# Minibinder variants against Arabidopsis ubiquitin-conjugating enzyme E2 32

The target was the UBC core domain of ubiquitin-conjugating enzyme E2 32 from Arabidopsis thaliana.

Target sequence: PAVKRILQEVKEMQANPSDDFMSLPLEENIFEWQFAIRGPGDTEFEGGIYHGRIQLPADYPFKPPSFMLLTPNGRFETNTKICLSISNYHPEHWQPSWSVRTALVALIAFMPTSPNGALGSVDYPKDERRTLAIKSRETPPKYGSPERQKIIDEIH

Starting binder sequence: SEELRKMMLENRRQMQEIEDNVTDPETYRIVKYIKSFLERVVDDFFEDDLDEEDFEDLVSITSELVDLAQFFLLFQ

All structures and binding outcomes here were computed, not measured.

1. Binder Asp44, which had no steady target contact, was mutated to Arg. Predicted affinity was slightly higher, and this variant replaced the starting design as the baseline. From helix 2, the arginine grazed target Ala15, Asn16 and Pro17, and its charge may have suited this acidic part of the target.

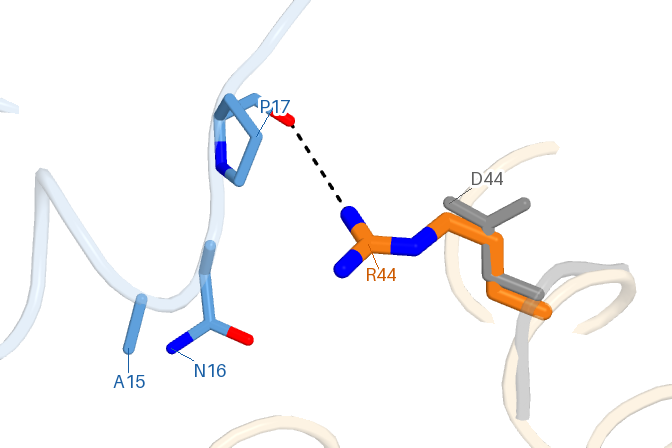
Asp44 to Arg (old side chain gray, new orange), with target Ala15, Asn16 and Pro17 in blue. In every panel, a dashed line is a polar contact in that particular model; the text follows the consensus of the predictions, so the two can differ.

2. Tyr33 to Leu, Ile34 to Phe and Phe37 to Met were combined in binder helix 2. Tyr33 had hydrogen-bonded to target Asp20 and covered Val105, Ile108 and Ala109, a patch Ile34 only brushed. Phe37 had met target Ser18, Asp20, Phe21 and Val105. The set was predicted to diminish binding and was dropped. Leu33 retained hydrophobic contacts but lost the hydrogen bond, one possible cause.

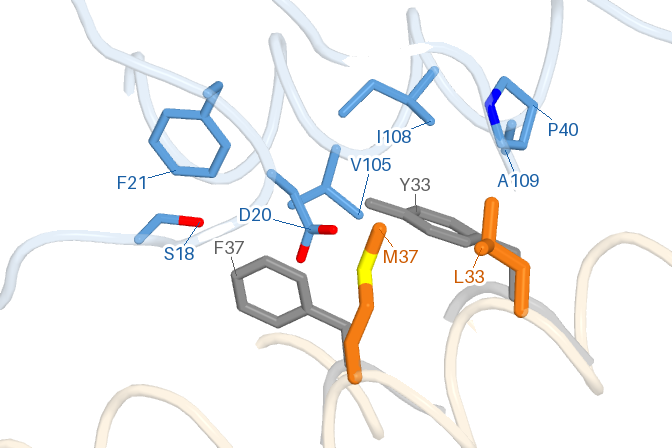
Tyr33 to Leu and Phe37 to Met, with target Asp20, Val105, Ile108 and Ala109.

3. Binder Phe71, in helix 3 against target Ser85, Ile86, His93 and Trp98, was mutated to Tyr. Predicted affinity was essentially unchanged, and Phe71 stayed. The tyrosine added hydrogen bonds to target Ser85 and His93, which perhaps only repaid the cost of taking its hydroxyl out of water.

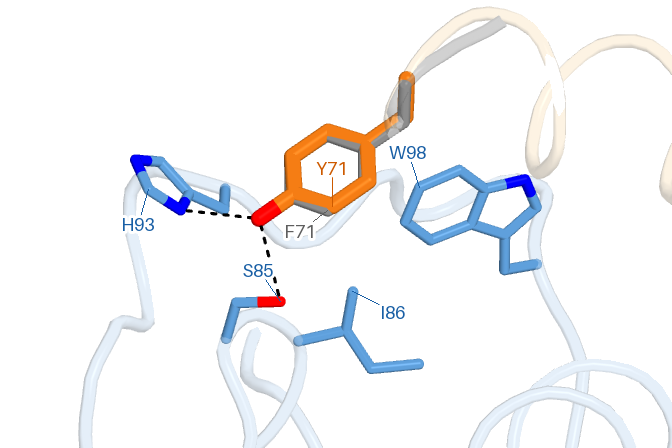
Phe71 to Tyr, with target Ser85, Ile86, His93 and Trp98.

4. Glu26 to Ser shortened a binder helix 2 residue that had rested on target Thr113 and hydrogen-bonded to the backbone and side chain of Ser114. Predicted affinity was lower, so the baseline stood. Serine only grazed Thr113 and was probably too short to bond to this loop.

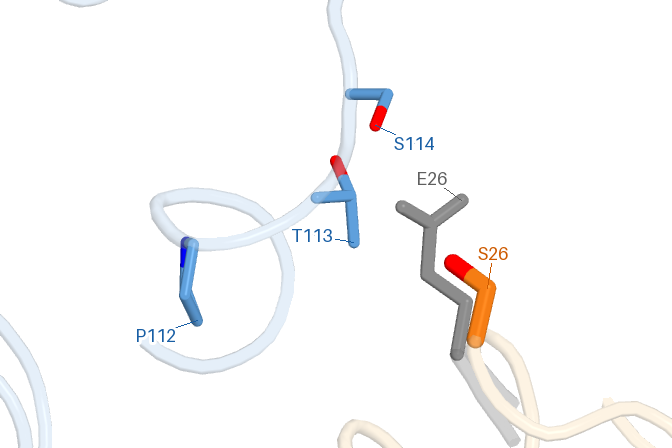
Glu26 to Ser, with target Pro112, Thr113 and Ser114.

5. Binder Glu64, which touched target Trp98 from helix 3 and hydrogen-bonded to Ser99 and Thr102, was mutated to Gln. This was predicted to boost binding slightly and was kept. Glutamine preserved those contacts, reached target Ser97 and added hydrogen bonds with Trp98 and the Ser99 backbone. An amide can donate as well as accept hydrogen bonds, which may have suited this site.

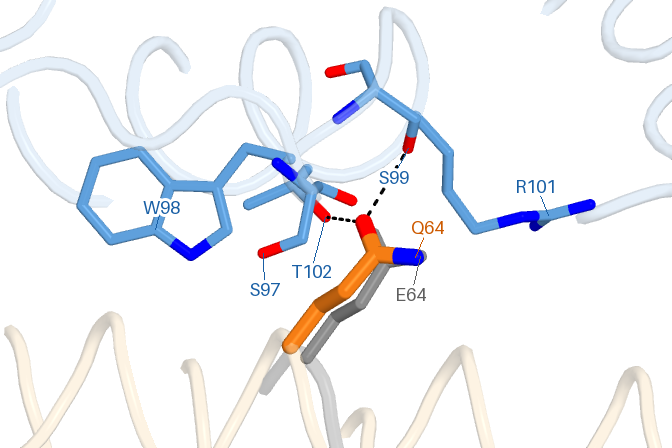
Glu64 to Gln, with target Ser97, Trp98, Ser99 and Thr102.

6. The binder received Glu26 to Leu, Tyr33 to Met and Phe72 to Leu. The first two residues had hydrogen-bonded to target Ser114 and Asp20 respectively, while Phe72 had skimmed target Ser85. Predicted affinity was far lower, and none was kept. Leu26 lay on target Thr113, Met33 on Pro40, Ala109 and Pro112, and Leu72 on Tyr89. Nonpolar packing apparently could not replace the lost polar anchors.

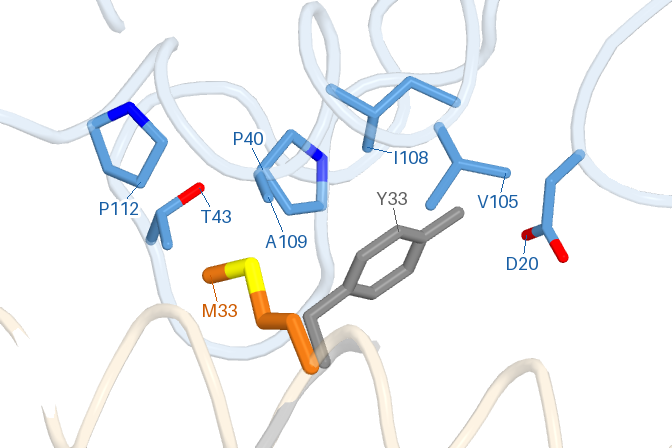
Tyr33 to Met, with target Asp20, Pro40, Ala109 and Pro112.

7. This variant combined Glu26 to Asn, Arg44 to Phe and Leu58 to Gln. Binder Glu26 had held target Ser114, and the other two had lightly touched target Asn16. With lower predicted affinity, it was set aside. Gln58 hydrogen-bonded to Asn16, but Phe44 found no steady partner and Asn26 bonded only to the backbone of Ser114. Loss of the salt bridge from binder Glu53 to target Lys11 may also have mattered.

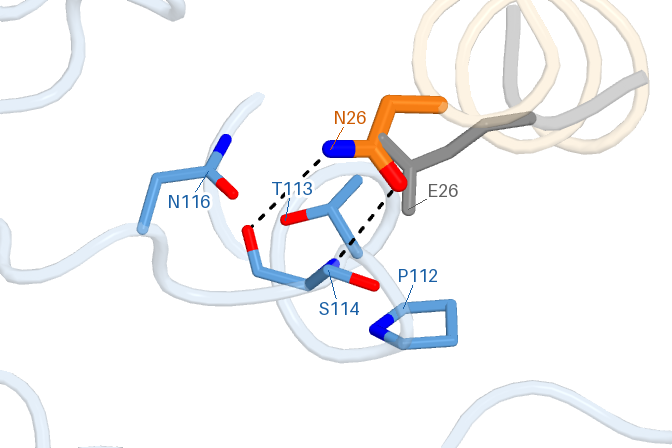
Glu26 to Asn, with target Pro112, Thr113, Ser114 and Asn116.

8. Binder Gln64, hydrogen-bonded to target Trp98, Ser99 and Thr102, was mutated to Met. The change was predicted to diminish binding and was discarded. Methionine leaned on target Arg101 and Thr102 without those bonds, suggesting that similar size could not substitute for polarity.

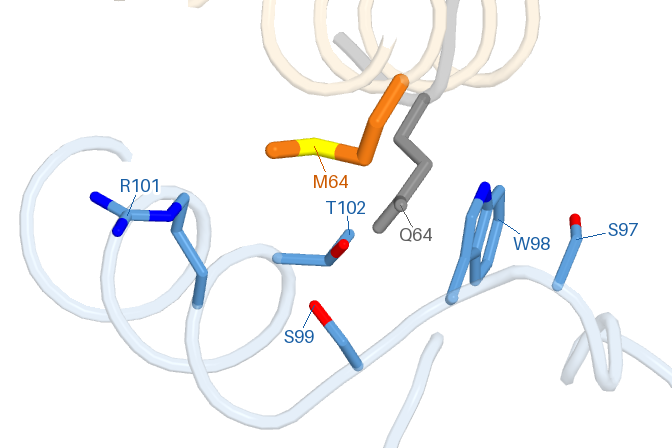
Gln64 to Met, with target Trp98, Ser99, Arg101 and Thr102.

9. Asp20 to Lys, Arg44 to Ala and Asp57 to Gln were made together. The binder's own Asp20 had no steady contact, Arg44 had brushed target Ala15 through Pro17, and Asp57 had touched target Glu12. Predicted affinity came out lower, leaving the baseline in place. Gln57 hydrogen-bonded to target Asn16, while Lys20 and Ala44 lacked partners. Losing the arginine, or binder Glu53's salt bridge, may have contributed.

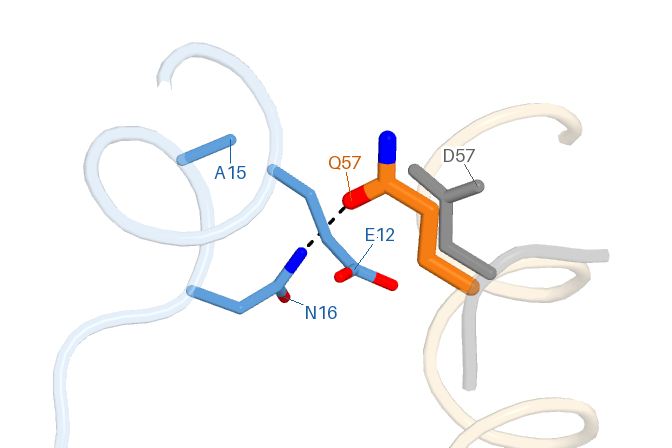
Asp57 to Gln, with target Glu12, Ala15 and Asn16.

10. Binder Ile34, in marginal contact with target Val105, was mutated to Tyr. Predicted affinity was much lower, and Ile34 was retained. The ring pressed on target Val105, Ala106 and Ala109, while binder Ile30, Phe37 and Ile61 each lost a contact. A bulky, polar-tipped residue probably crowded this hydrophobic patch.

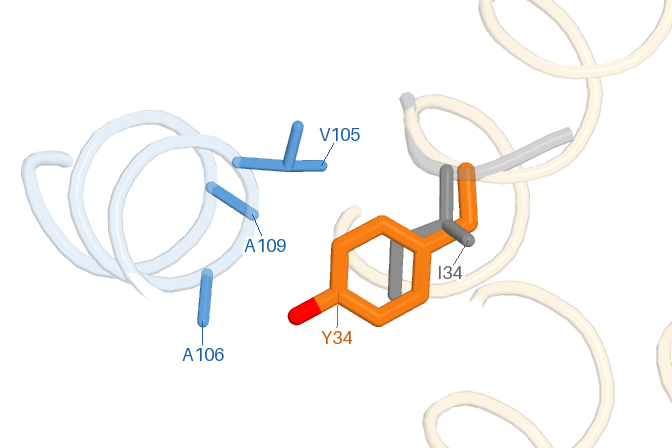
Ile34 to Tyr, with target Val105, Ala106 and Ala109.

11. Gln64 to Gly removed the binder side chain that bonded to target Ser99 and Thr102. It was predicted to diminish binding and was not adopted. Glycine scarcely reached target Trp98 and Thr102, so the lost hydrogen bonds, and perhaps a less stable helix, were likely causes.

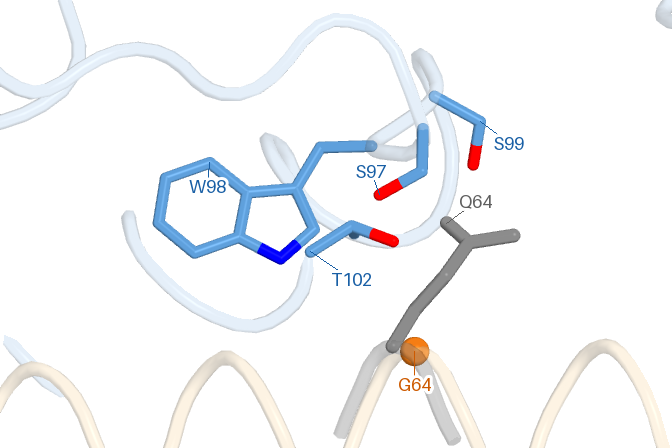
Gln64 to Gly, with target Ser97, Trp98, Ser99 and Thr102.

12. Glu19 to Tyr and Asp20 to Asn, both off the interface in binder helix 1, accompanied Phe37 to Val. Phe37 had rested against target Ser18, Phe21 and Val105. Predicted affinity hardly moved, and the baseline stayed. Val37 contacted only Val105 and the other two remained unengaged, suggesting that the ring was dispensable.

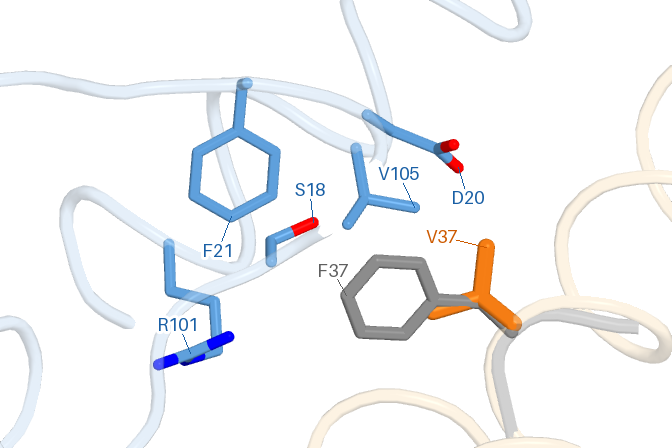
Phe37 to Val, with target Ser18, Phe21 and Val105.

13. Binder helix 3 received Asp57 to Tyr, Gln64 to Trp and Asp67 to Tyr. Asp57 had touched target Glu12, Gln64 had bonded to target Ser99 and Thr102, and Asp67 had lain against target Trp98. The combination was predicted to diminish binding greatly and was rejected. The binder could not be placed reliably, so no contacts explained the result, though three large rings may not have fitted.

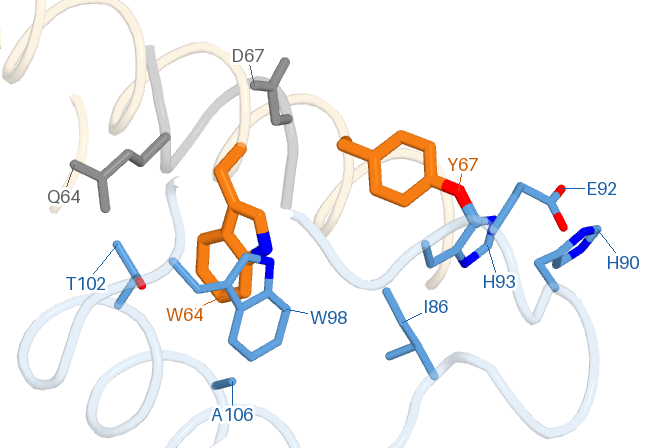
Gln64 to Trp and Asp67 to Tyr, with target Ile86, His93, Trp98 and Thr102.

14. Phe71 to Leu replaced the binder ring lying among target Ser85, Ile86, His93 and Trp98. Predicted affinity was about the same, and Phe71 remained. Leucine kept only the His93 contact, so the ring's wider packing apparently added little.

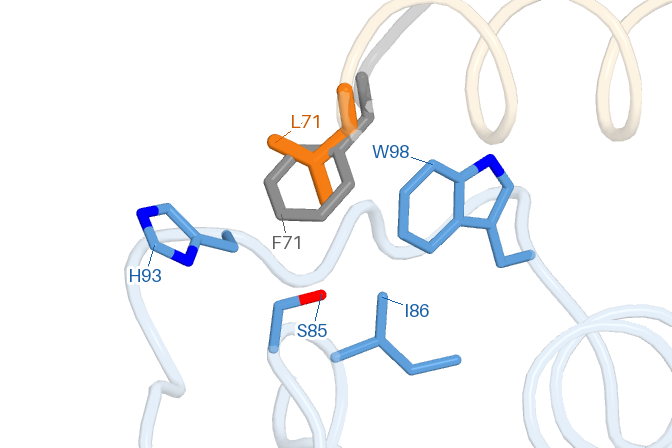
Phe71 to Leu, with target Ser85, Ile86, His93 and Trp98.

15. Asp48 to Glu, in a binder loop, joined Asp54 to Ile and Asp67 to Ser in helix 3. Only Asp67 had made steady contact, with target Trp98. The variant was predicted to boost binding and became the baseline. Ser67 hydrogen-bonded to Trp98, Ile54 brushed target Ala15 and Asn16, and Glu48 stayed free. The new bond or the reduced negative charge may have helped, but no mutation was tested alone.

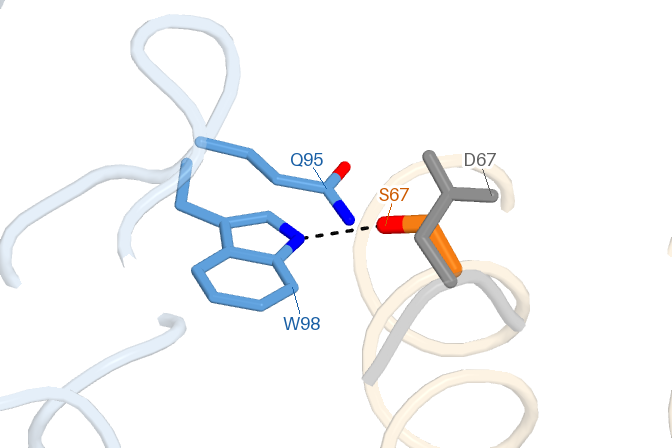
Asp67 to Ser, with target Gln95 and Trp98.

16. The binder next took Phe37 to Val, Phe55 to Met and Asp57 to Gln. Phe37 had touched target Ser18, Asp20, Phe21 and Val105, Phe55 had no steady partner, and Asp57 had bonded to target Asn16 beside the like-charged Glu12. Predicted affinity was higher, and all three were carried forward. Val37 touched only Val105, Met55 stayed unengaged, and Gln57 kept the Asn16 bond without the repulsion. That relief may have helped, although Gln57 had also appeared, with other companions, in the lower-ranked variant 9.

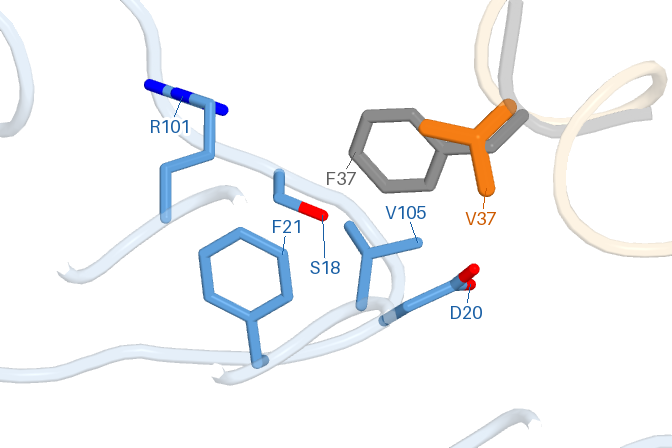
Phe37 to Val, with target Ser18, Asp20, Phe21 and Val105.

17. Gln57 to Ser, Phe72 to Met and Phe75 to Tyr were combined in binder helix 3. Gln57 had engaged target Glu12 and Asn16, Phe72 had skimmed target Ser85 and Phe110, and Phe75 had grazed target His93. Predicted affinity was little changed, so the baseline held. Ser57 lost the hydrogen bond and Tyr75 remained peripheral, while Met72 settled on Phe110, possibly compensating.

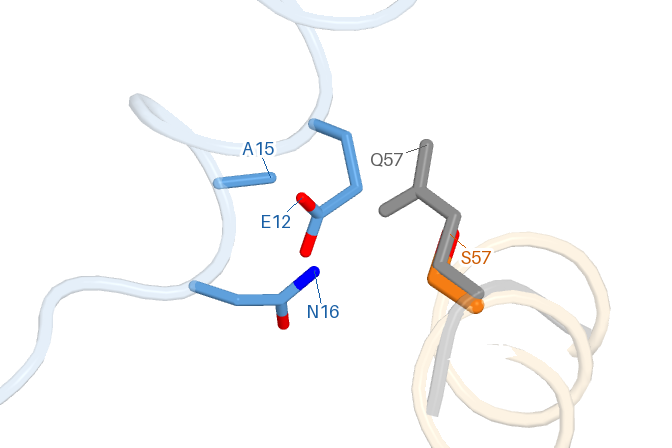
Gln57 to Ser, with target Glu12, Ala15 and Asn16.

The best design was variant 16, with far higher predicted affinity than the start. It carried Phe37 to Val, Asp44 to Arg, Asp48 to Glu, Asp54 to Ile, Phe55 to Met, Asp57 to Gln, Glu64 to Gln and Asp67 to Ser.

Final binder sequence: SEELRKMMLENRRQMQEIEDNVTDPETYRIVKYIKSVLERVVDRFFEEDLDEEIMEQLVSITSQLVSLAQFFLLFQ

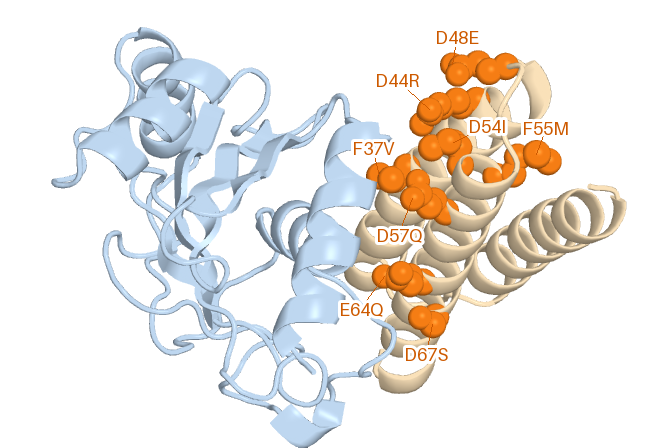
The final complex, with the target pale blue, the binder pale orange and side chains that differ from the start as orange spheres.

The predictions favored a hydrophobic center with polar anchors around it. Binder Ile30, Tyr33, Val37, Leu65 and Leu68 covered the target helix from Val105 to Ala109. The best-supported anchors were binder Glu26, reaching target Ser114, and Gln64, bonding to target Ser99 and Thr102. Binder Tyr33 and Arg40 held target Asp20, though Tyr33 was only replaced in combinations and Arg40 never was. The favored design also paired binder Arg44 and Gln57 with target Asn16, binder Glu53 with target Lys11, and binder Ser67 with target Trp98.

Binder position 71 accepted Phe, Tyr or Leu, and a small hydrophobic residue sufficed at 37. The predictions disfavored tyrosine at 34, large aromatics together at 57, 64 and 67, and variants that gave up hydrogen bonds at 26, 33 or 64.